User: A methionine in a strand, nestled against tryptophans of the binder, marks the site on the ribosome-associated translation inhibitor RaiA from Burkholderiales. The binder is a helical minibinder of 74 residues.

The target sequence: MQNSLQILFRDIPSSEAIDAEIRKRVAKLEKLCGDLMSCQVSVESEANHKTQGKLFRVRVDVTAPGTELVVDGSRTSNEDAYVAVRDSFDAMTRQVEEFVQRRRGDVKTHTA

The starting design: GLEEFLEEARKLMEPEDFENFARIIRRRYDYAAEINGGELTPEQDEAAIKFFEATLKKWVAWLERERKAREENQ

Predicted structure:
């Protein structure tokens, strides 16, 4: 997955700091599940007509065995791009953990 | 380009597995094009294909592991 990571920036300049943070979080996902195959991440800015400034939206799309896991970023957008990255990857982490649990068929569902 | 890549990938797996792989790859390609204003430049297209080649390698390796596991359980 390291060589199958695509990072797209739309309507914002690319950032070495954001790029590095995304790559670090992708590496964490790989540690959770070694069978993840590719990841496409987009970082977009949107005008916020109601509040002020710009919102950053981070979409994370992970190819896993037989399926795709997607965080579209609409619920994790933020005026701080770093926070938007963090929150979208936290959401993706939960999806990957759930995927691993379901695929093993050994997860007890009484509390978690 | 993309269609040539997919035709080579078709040769490496069963039709049903290929359909699933191709659906994912086409969606990824279309989204990258959408983000880039509707289409990819030739350089962007080539870079995307290289990323898909890495994905194909892992997908095929996964299919082989699943096949071997089924044979061991029979």
């Amino acid at each position: 997955m390291q060589n199958s990571l695509q990072i797209l920036f739309r309507d914002i300049p690319s950032s070495e700091a954001i790029d590095a943070e995304i790559r670090k979080r992708v590496a964490k996902l790989e540690k959770l599940c070694g069978d993840l195959m590719s990841c496409q991440v987009s970082v977009e800015s949107e005008a916020n007509h109601k509040t002020q400034g710009k919102l950053f939206r981070v979409r994370v799309d992970v190819t896993a065995p037989g399926t795709e896991l997607v965080v579209d970023g609409s619920r994790t957008s933020n005026e701080d791009a770093y926070v938007a990255v963090r929150d979208s990857f936290d959401a993706m982490t939960r999806q990957v953990e759930e995927f691993v649990q379901r695929r093993r068929g050994d997860v007890k569902t009484h509390t978690a | 380009g993309l269609e040539e890549f997919l035709e080579e990938a078709r040769k490496l797996m069963e039709p049903e597995d290929f359909e699933n792989f191709a659906r994912i790859i086409r969606r990824r390609y279309d989204y990258a094009a959408e983000i880039n204003g509707g289409e990819l430049t030739p350089e962007q297209d080539e870079a995307a294909i290289k990323f898909f080649e890495a994905t194909l390698k892992k997908w095929v390796a996964w299919l082989e592991r699943e096949r071997k596991a089924r044979e061991e359980n029979q």

How do they meet?

Advisor: Every structure and binding effect discussed here is computed, and nothing is measured. The binder lays its second and third helices across the target's strands. Helix 2 faces a largely polar surface that includes target Gln40, Ser42 and Glu44, while helix 3 covers the target's N-terminal stretch and that methionine, Met37. Each trial starts from the running best and is compared with it.

User: What does F51Y do?

Advisor: Binder Phe51, in helix 3, rests against target Asn3, Ser4, Leu5 and Gln6. The change is predicted to improve binding greatly and is carried forward. Tyrosine gives up Asn3, reaches target Ser38 and Cys39, and hydrogen-bonds to the Cys39 backbone. The added hydroxyl probably anchors the ring between neighbouring strands.

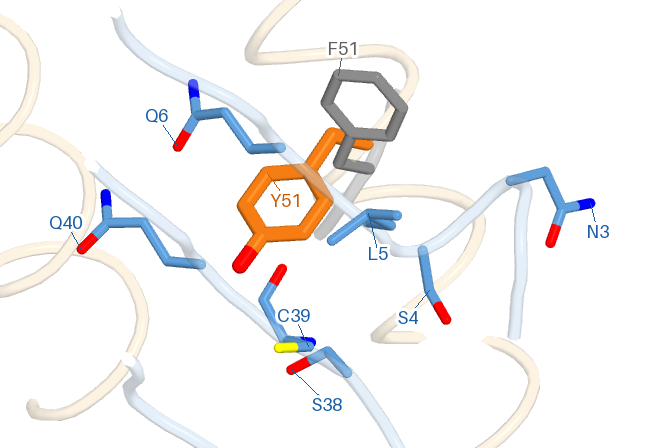
F51Y beside target Leu5, Gln6 and Cys39, with the old side chain gray, the new one orange and target residues blue. Throughout, dashed lines are the polar contacts of just the one model drawn; a bond that most other predictions lack is treated as absent in the text.

User: And K58P, farther along that helix?

Advisor: Binder Lys58 lies against target Met37. Proline here is predicted to impair binding, so lysine stays. The Met37 contact survives, but proline lacks the backbone hydrogen that a helix relies on and probably distorts helix 3.

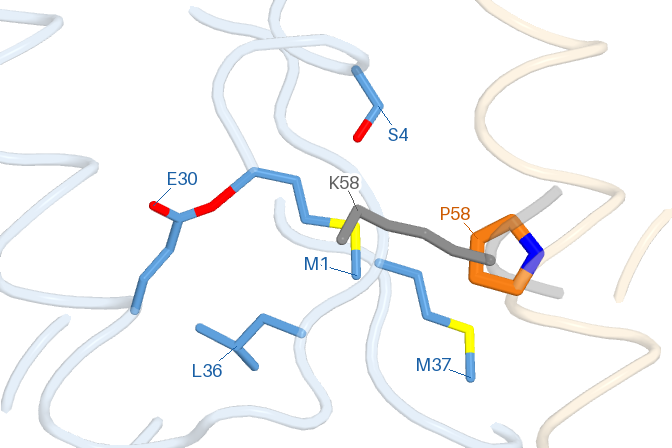
K58P with target Ser4, Leu36 and Met37.

User: What about Y31R in helix 2?

Advisor: Binder Tyr31 hydrogen-bonds to target Ser42 and Glu44 and leans on Ser42 and Arg59. Arginine is predicted to improve binding, and it joins the running best. It keeps the Ser42 bond and forms a salt bridge with Glu44. That pairing seems to outweigh both its nearness to the positive Arg59 and the loss of salt bridges from binder Arg27 and Arg28 to target Asp61. Binder Arg27 also stops crowding Arg59, which may help.

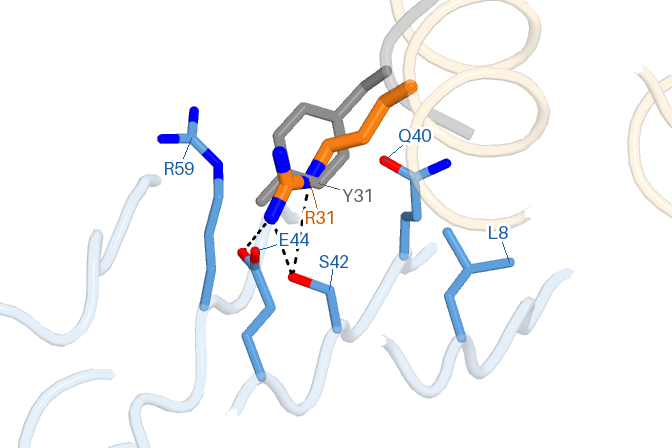
Y31R among target Ser42, Glu44 and Arg59.

User: How does Y51Q fare?

Advisor: Binder Tyr51 spans target Ser4 to Gln6, Ser38 and Cys39, bonding to the Cys39 backbone. Predicted binding is about the same with glutamine, and tyrosine is retained. Gln51 touches Gln6 and hydrogen-bonds to the backbone of target Leu5 instead. A bond to the target's main chain may therefore matter more here than an aromatic ring.

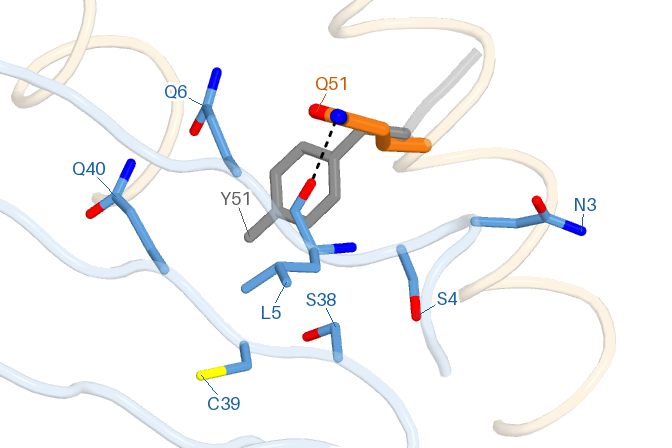
Y51Q near target Leu5, Gln6 and Cys39.

User: What happens with A32T and I35F together?

Advisor: In helix 2, binder Ala32 touches target Leu8, and Ile35 touches Leu8 and Arg10. The pair is predicted to impair binding and is dropped. Thr32 bonds to target Gln40, while Phe35 spreads over Leu8, Phe9, Arg10, Ser42 and Glu44. Despite further new contacts elsewhere, binder Arg28 loses its bonds to target Ser38 and Gln40, and binder Arg31 its bond to Ser42. Extra bulk may shift the helix, though neither change can be blamed alone.

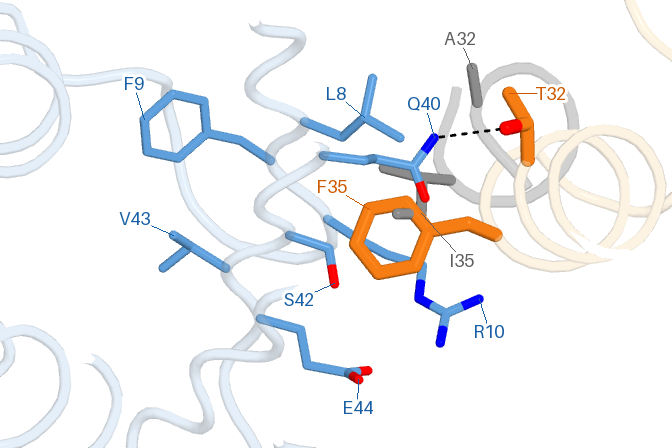
I35F and A32T with target Leu8, Arg10, Gln40 and Ser42.

User: And I35N on its own?

Advisor: Binder Ile35 sits on target Leu8 and Arg10. The prediction is that asparagine impairs binding, so isoleucine remains. Asn35 keeps only Arg10, and binder Arg31 loses its links to target Ser42 and Glu44. A short polar side chain probably covers the leucine poorly, leaving the nearby arginine less well positioned.

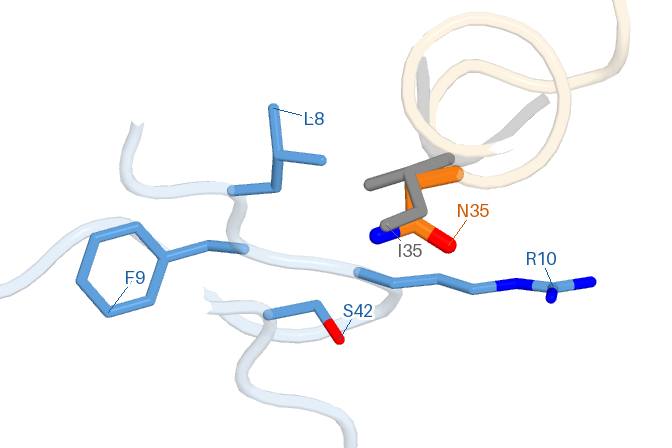
I35N beside target Leu8, Phe9, Arg10 and Ser42.

User: What does Y51F do in the running best?

Advisor: Binder Tyr51 lies between the target strands carrying Leu5 and Cys39, bonded to the latter's backbone. Removing its hydroxyl is predicted to impair binding severely, and the change is discarded. Phe51 touches just target Ser4 and Gln6, with no hydrogen bond. This mirrors the first trial and supports the idea of a polar anchor.

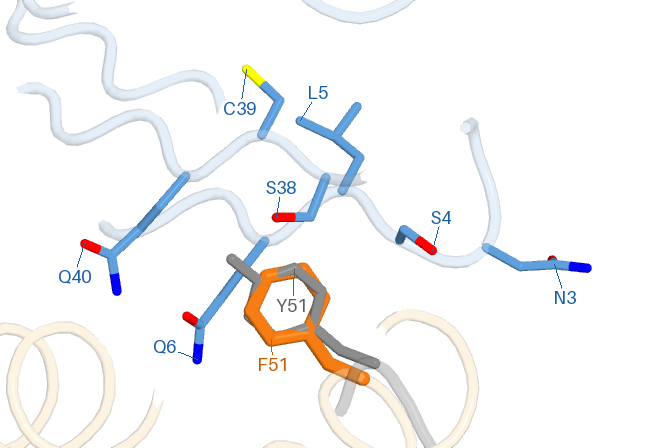
Y51F with target Ser4, Gln6, Ser38 and Cys39.

User: How about R31T?

Advisor: Binder Arg31 bonds to target Ser42 and pairs with Glu44, close to Arg59. Threonine is predicted to impair binding and is not kept. It rests on target Gln40, apparently too short to reach the old partners, and has no charge to offer Glu44. Binder Arg27 regains its salt bridge to target Asp61 but again approaches Arg59.

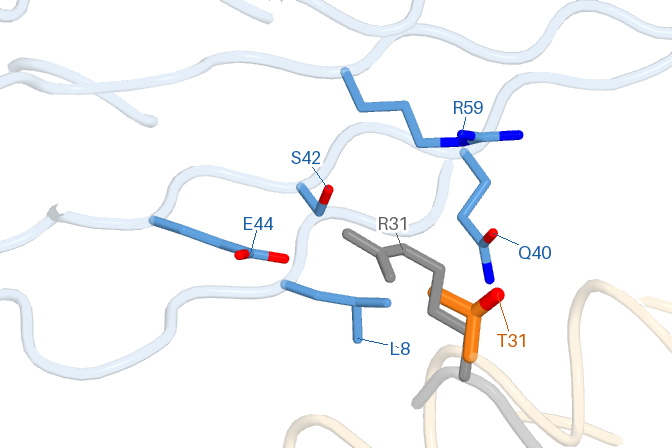
R31T among target Gln40, Ser42, Glu44 and Arg59.

User: What comes of I35Q?

Advisor: Binder Ile35 supplies a branched hydrocarbon surface to target Leu8 and Arg10. Swapping in glutamine is predicted to impair binding sharply, so the running best stands. Gln35 still touches both, yet binder Arg31 again loses target Ser42 and Glu44. Mere contact seems insufficient: isoleucine's shape and nonpolar character may support the arginine one helical turn away.

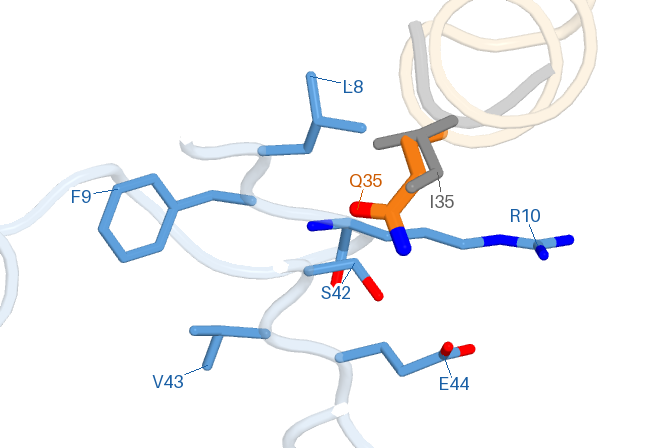
I35Q near target Leu8, Arg10, Ser42 and Glu44.

User: And I24Y combined with R28Y?

Advisor: Both sit in helix 2, where binder Ile24 touches target Glu68. Binder Arg28 hydrogen-bonds to target Ser38 and Thr63, pairs with Glu68, and lies on Gln40, to which its own backbone also bonds. Together the tyrosines are predicted to impair binding greatly, and neither is adopted. The variant cannot be placed reliably on the target, so its contacts are unknown. Losing the arginine's network is a plausible cause, as is crowding by either ring.

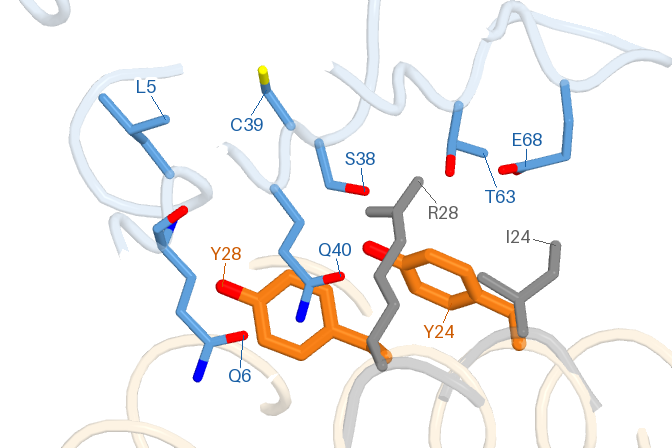
R28Y and I24Y, laid onto the earlier design's pose, with target Ser38, Gln40, Thr63 and Glu68.

User: What does R28A do alone?

Advisor: Binder Arg28 connects target Ser38, Gln40, Thr63 and Glu68. Cutting it back to alanine is predicted to impair binding heavily, so arginine stays. Only the bond from its backbone to Gln40 remains. With the position isolated, the long, charged side chain looks like a major support of the interface.

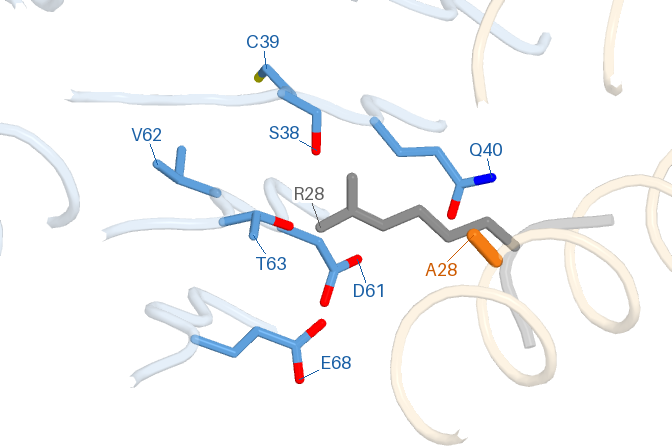
R28A facing target Ser38, Gln40, Thr63 and Glu68.

User: And R28L?

Advisor: The same binder arginine starts with its bonds to target Ser38 and Thr63, its Glu68 salt bridge and its hold on Gln40. Leucine is predicted to impair binding, though less than alanine, and is set aside. It keeps the backbone bond and lies against target Gln40 and Asp61. Its bulk probably recovers some packing without replacing the polar interactions.

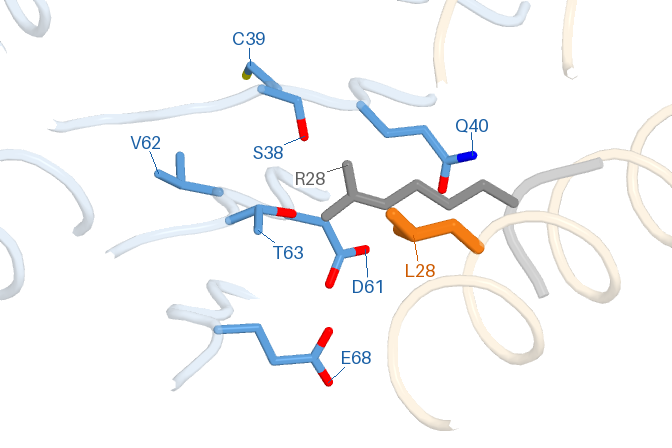
R28L with target Gln40, Asp61, Thr63 and Glu68.

User: How do A32G and A54S fare together?

Advisor: Binder Ala32 meets target Leu8, while Ala54, in helix 3, meets target Asn3 and Ser4. This combination is predicted to impair binding by a wide margin, and both alanines stay. Gly32 hardly reaches Leu8, and Ser54 gains a hydrogen bond to Ser4. Glycine may cost both packing and helix stability, but the trial does not separate the changes.

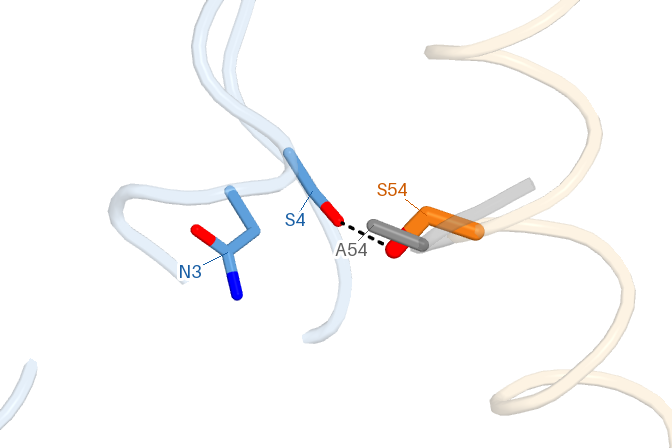
A54S beside target Asn3 and Ser4.

User: What about I35A with Y51W?

Advisor: Binder Ile35 covers target Leu8 and Arg10, and binder Tyr51 reaches from target Ser4, Leu5 and Gln6 to Ser38 and Cys39. The changes are predicted to impair binding strongly and are not carried forward. Ala35 keeps its neighbours, but binder Arg31 loses its salt bridge to target Glu44. Trp51 holds Ser4 to Gln6 while losing Ser38, Cys39 and the backbone bond. Either change could be responsible, or both.

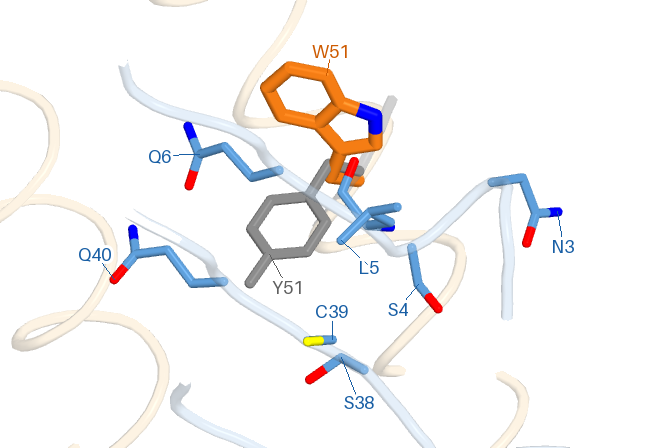
Y51W among target Ser4, Leu5, Gln6 and Cys39.

User: And R31V with K58Y?

Advisor: Binder Arg31 engages target Ser42 and Glu44, and binder Lys58 rests on target Met37. In the predictions, this pair impairs binding severely, leaving the running best unchanged. Val31 touches only target Gln40, while Tyr58 keeps Met37 and adds target Ser4. The missing salt bridge echoes R31T and probably contributes, though the tyrosine's share is unknown.

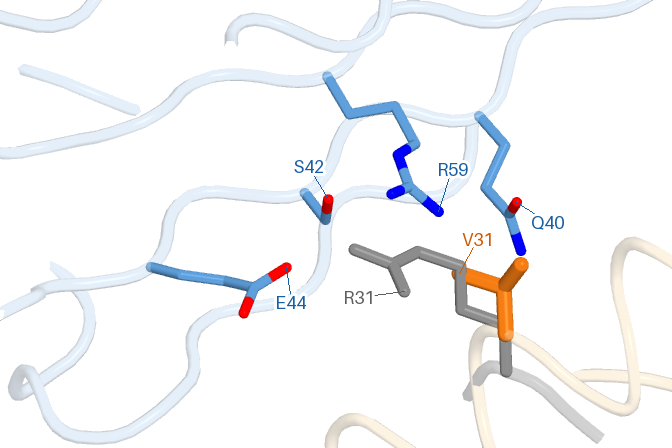
R31V with target Gln40, Ser42, Glu44 and Arg59.

User: What happens when Y51Q comes with K58Q?

Advisor: Binder Tyr51 bonds to the backbone of target Cys39, and binder Lys58 contacts target Met37. The glutamines are predicted to impair binding and are dropped. Gln51 again bonds to the target's Leu5 backbone and Gln58 still touches Met37, but binder Ala54 comes away from target Asn3 and Ser4. Since Y51Q alone is roughly neutral, the cost likely comes from K58Q or from the combination.

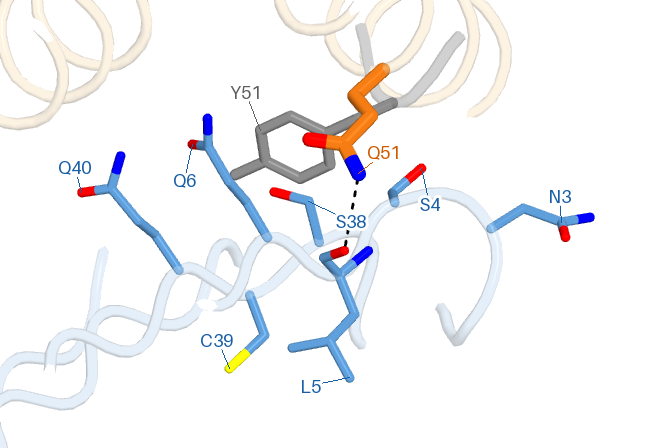
Y51Q near target Asn3, Ser4, Leu5 and Gln6.

User: What do D45E and V60K do?

Advisor: Binder Asp45 and Val60 are in helix 3, and neither touches the target consistently. The pair is predicted to improve binding and enters the running best. The new residues make no lasting target contact either, although binder Ile35 now also reaches target Ser42 and Glu44. The contacts do not really explain the gain. Glutamate and lysine generally suit helices better than aspartate and valine, so an indirect effect is possible.

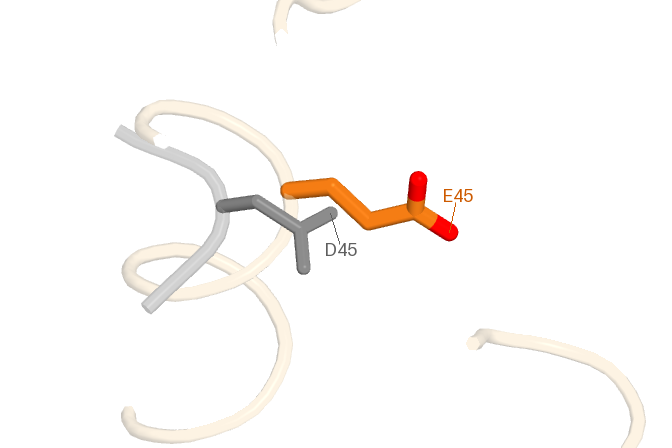
D45E, with no target residue close enough to be drawn.

User: Which design is best overall?

Advisor: The one carrying Y31R, D45E, F51Y and V60K. Its predicted binding is far better than that of the starting design, and its interface is modelled with confidence.

Its sequence: GLEEFLEEARKLMEPEDFENFARIIRRRYDRAAEINGGELTPEQEEAAIKYFEATLKKWKAWLERERKAREENQ

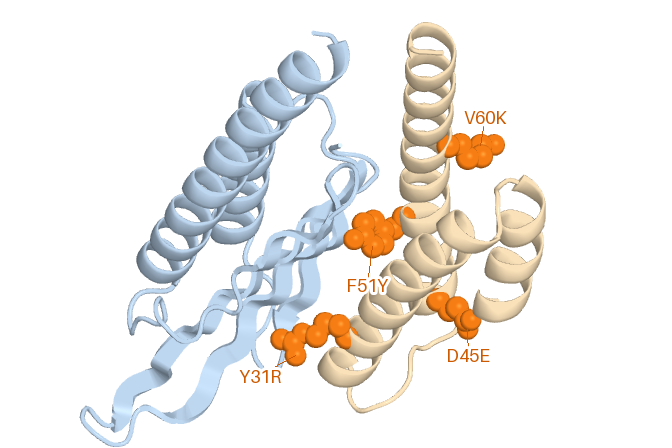
The whole final complex, with the target pale blue, the binder pale orange and the side chains that differ from the start as orange spheres.

User: What does this target want from a binder?

Advisor: The predictions favor long, positive side chains reaching from helix 2 across the target's strands: Arg28 to target Ser38, Thr63 and Glu68, and Arg31 to target Ser42 and Glu44. Beside them, they favor compact nonpolar packing on target Leu8, supplied by binder Ala32 and Ile35.

On helix 3, they favor a side chain at position 51 that hydrogen-bonds to the target's backbone, with tyrosine and glutamine performing about equally. Binder Lys58, Trp59 and Trp62 surround target Met37, although no trial tests the tryptophans. Binder Glu45 and Lys60 are favored as a pair, for uncertain reasons.

The predictions argue against short or uncharged replacements for Arg28 or Arg31, amides at position 35, phenylalanine at 51 and proline at 58. They also caution against judging a change by its new contacts alone, since added packing can come at the expense of the arginines' hydrogen bonds.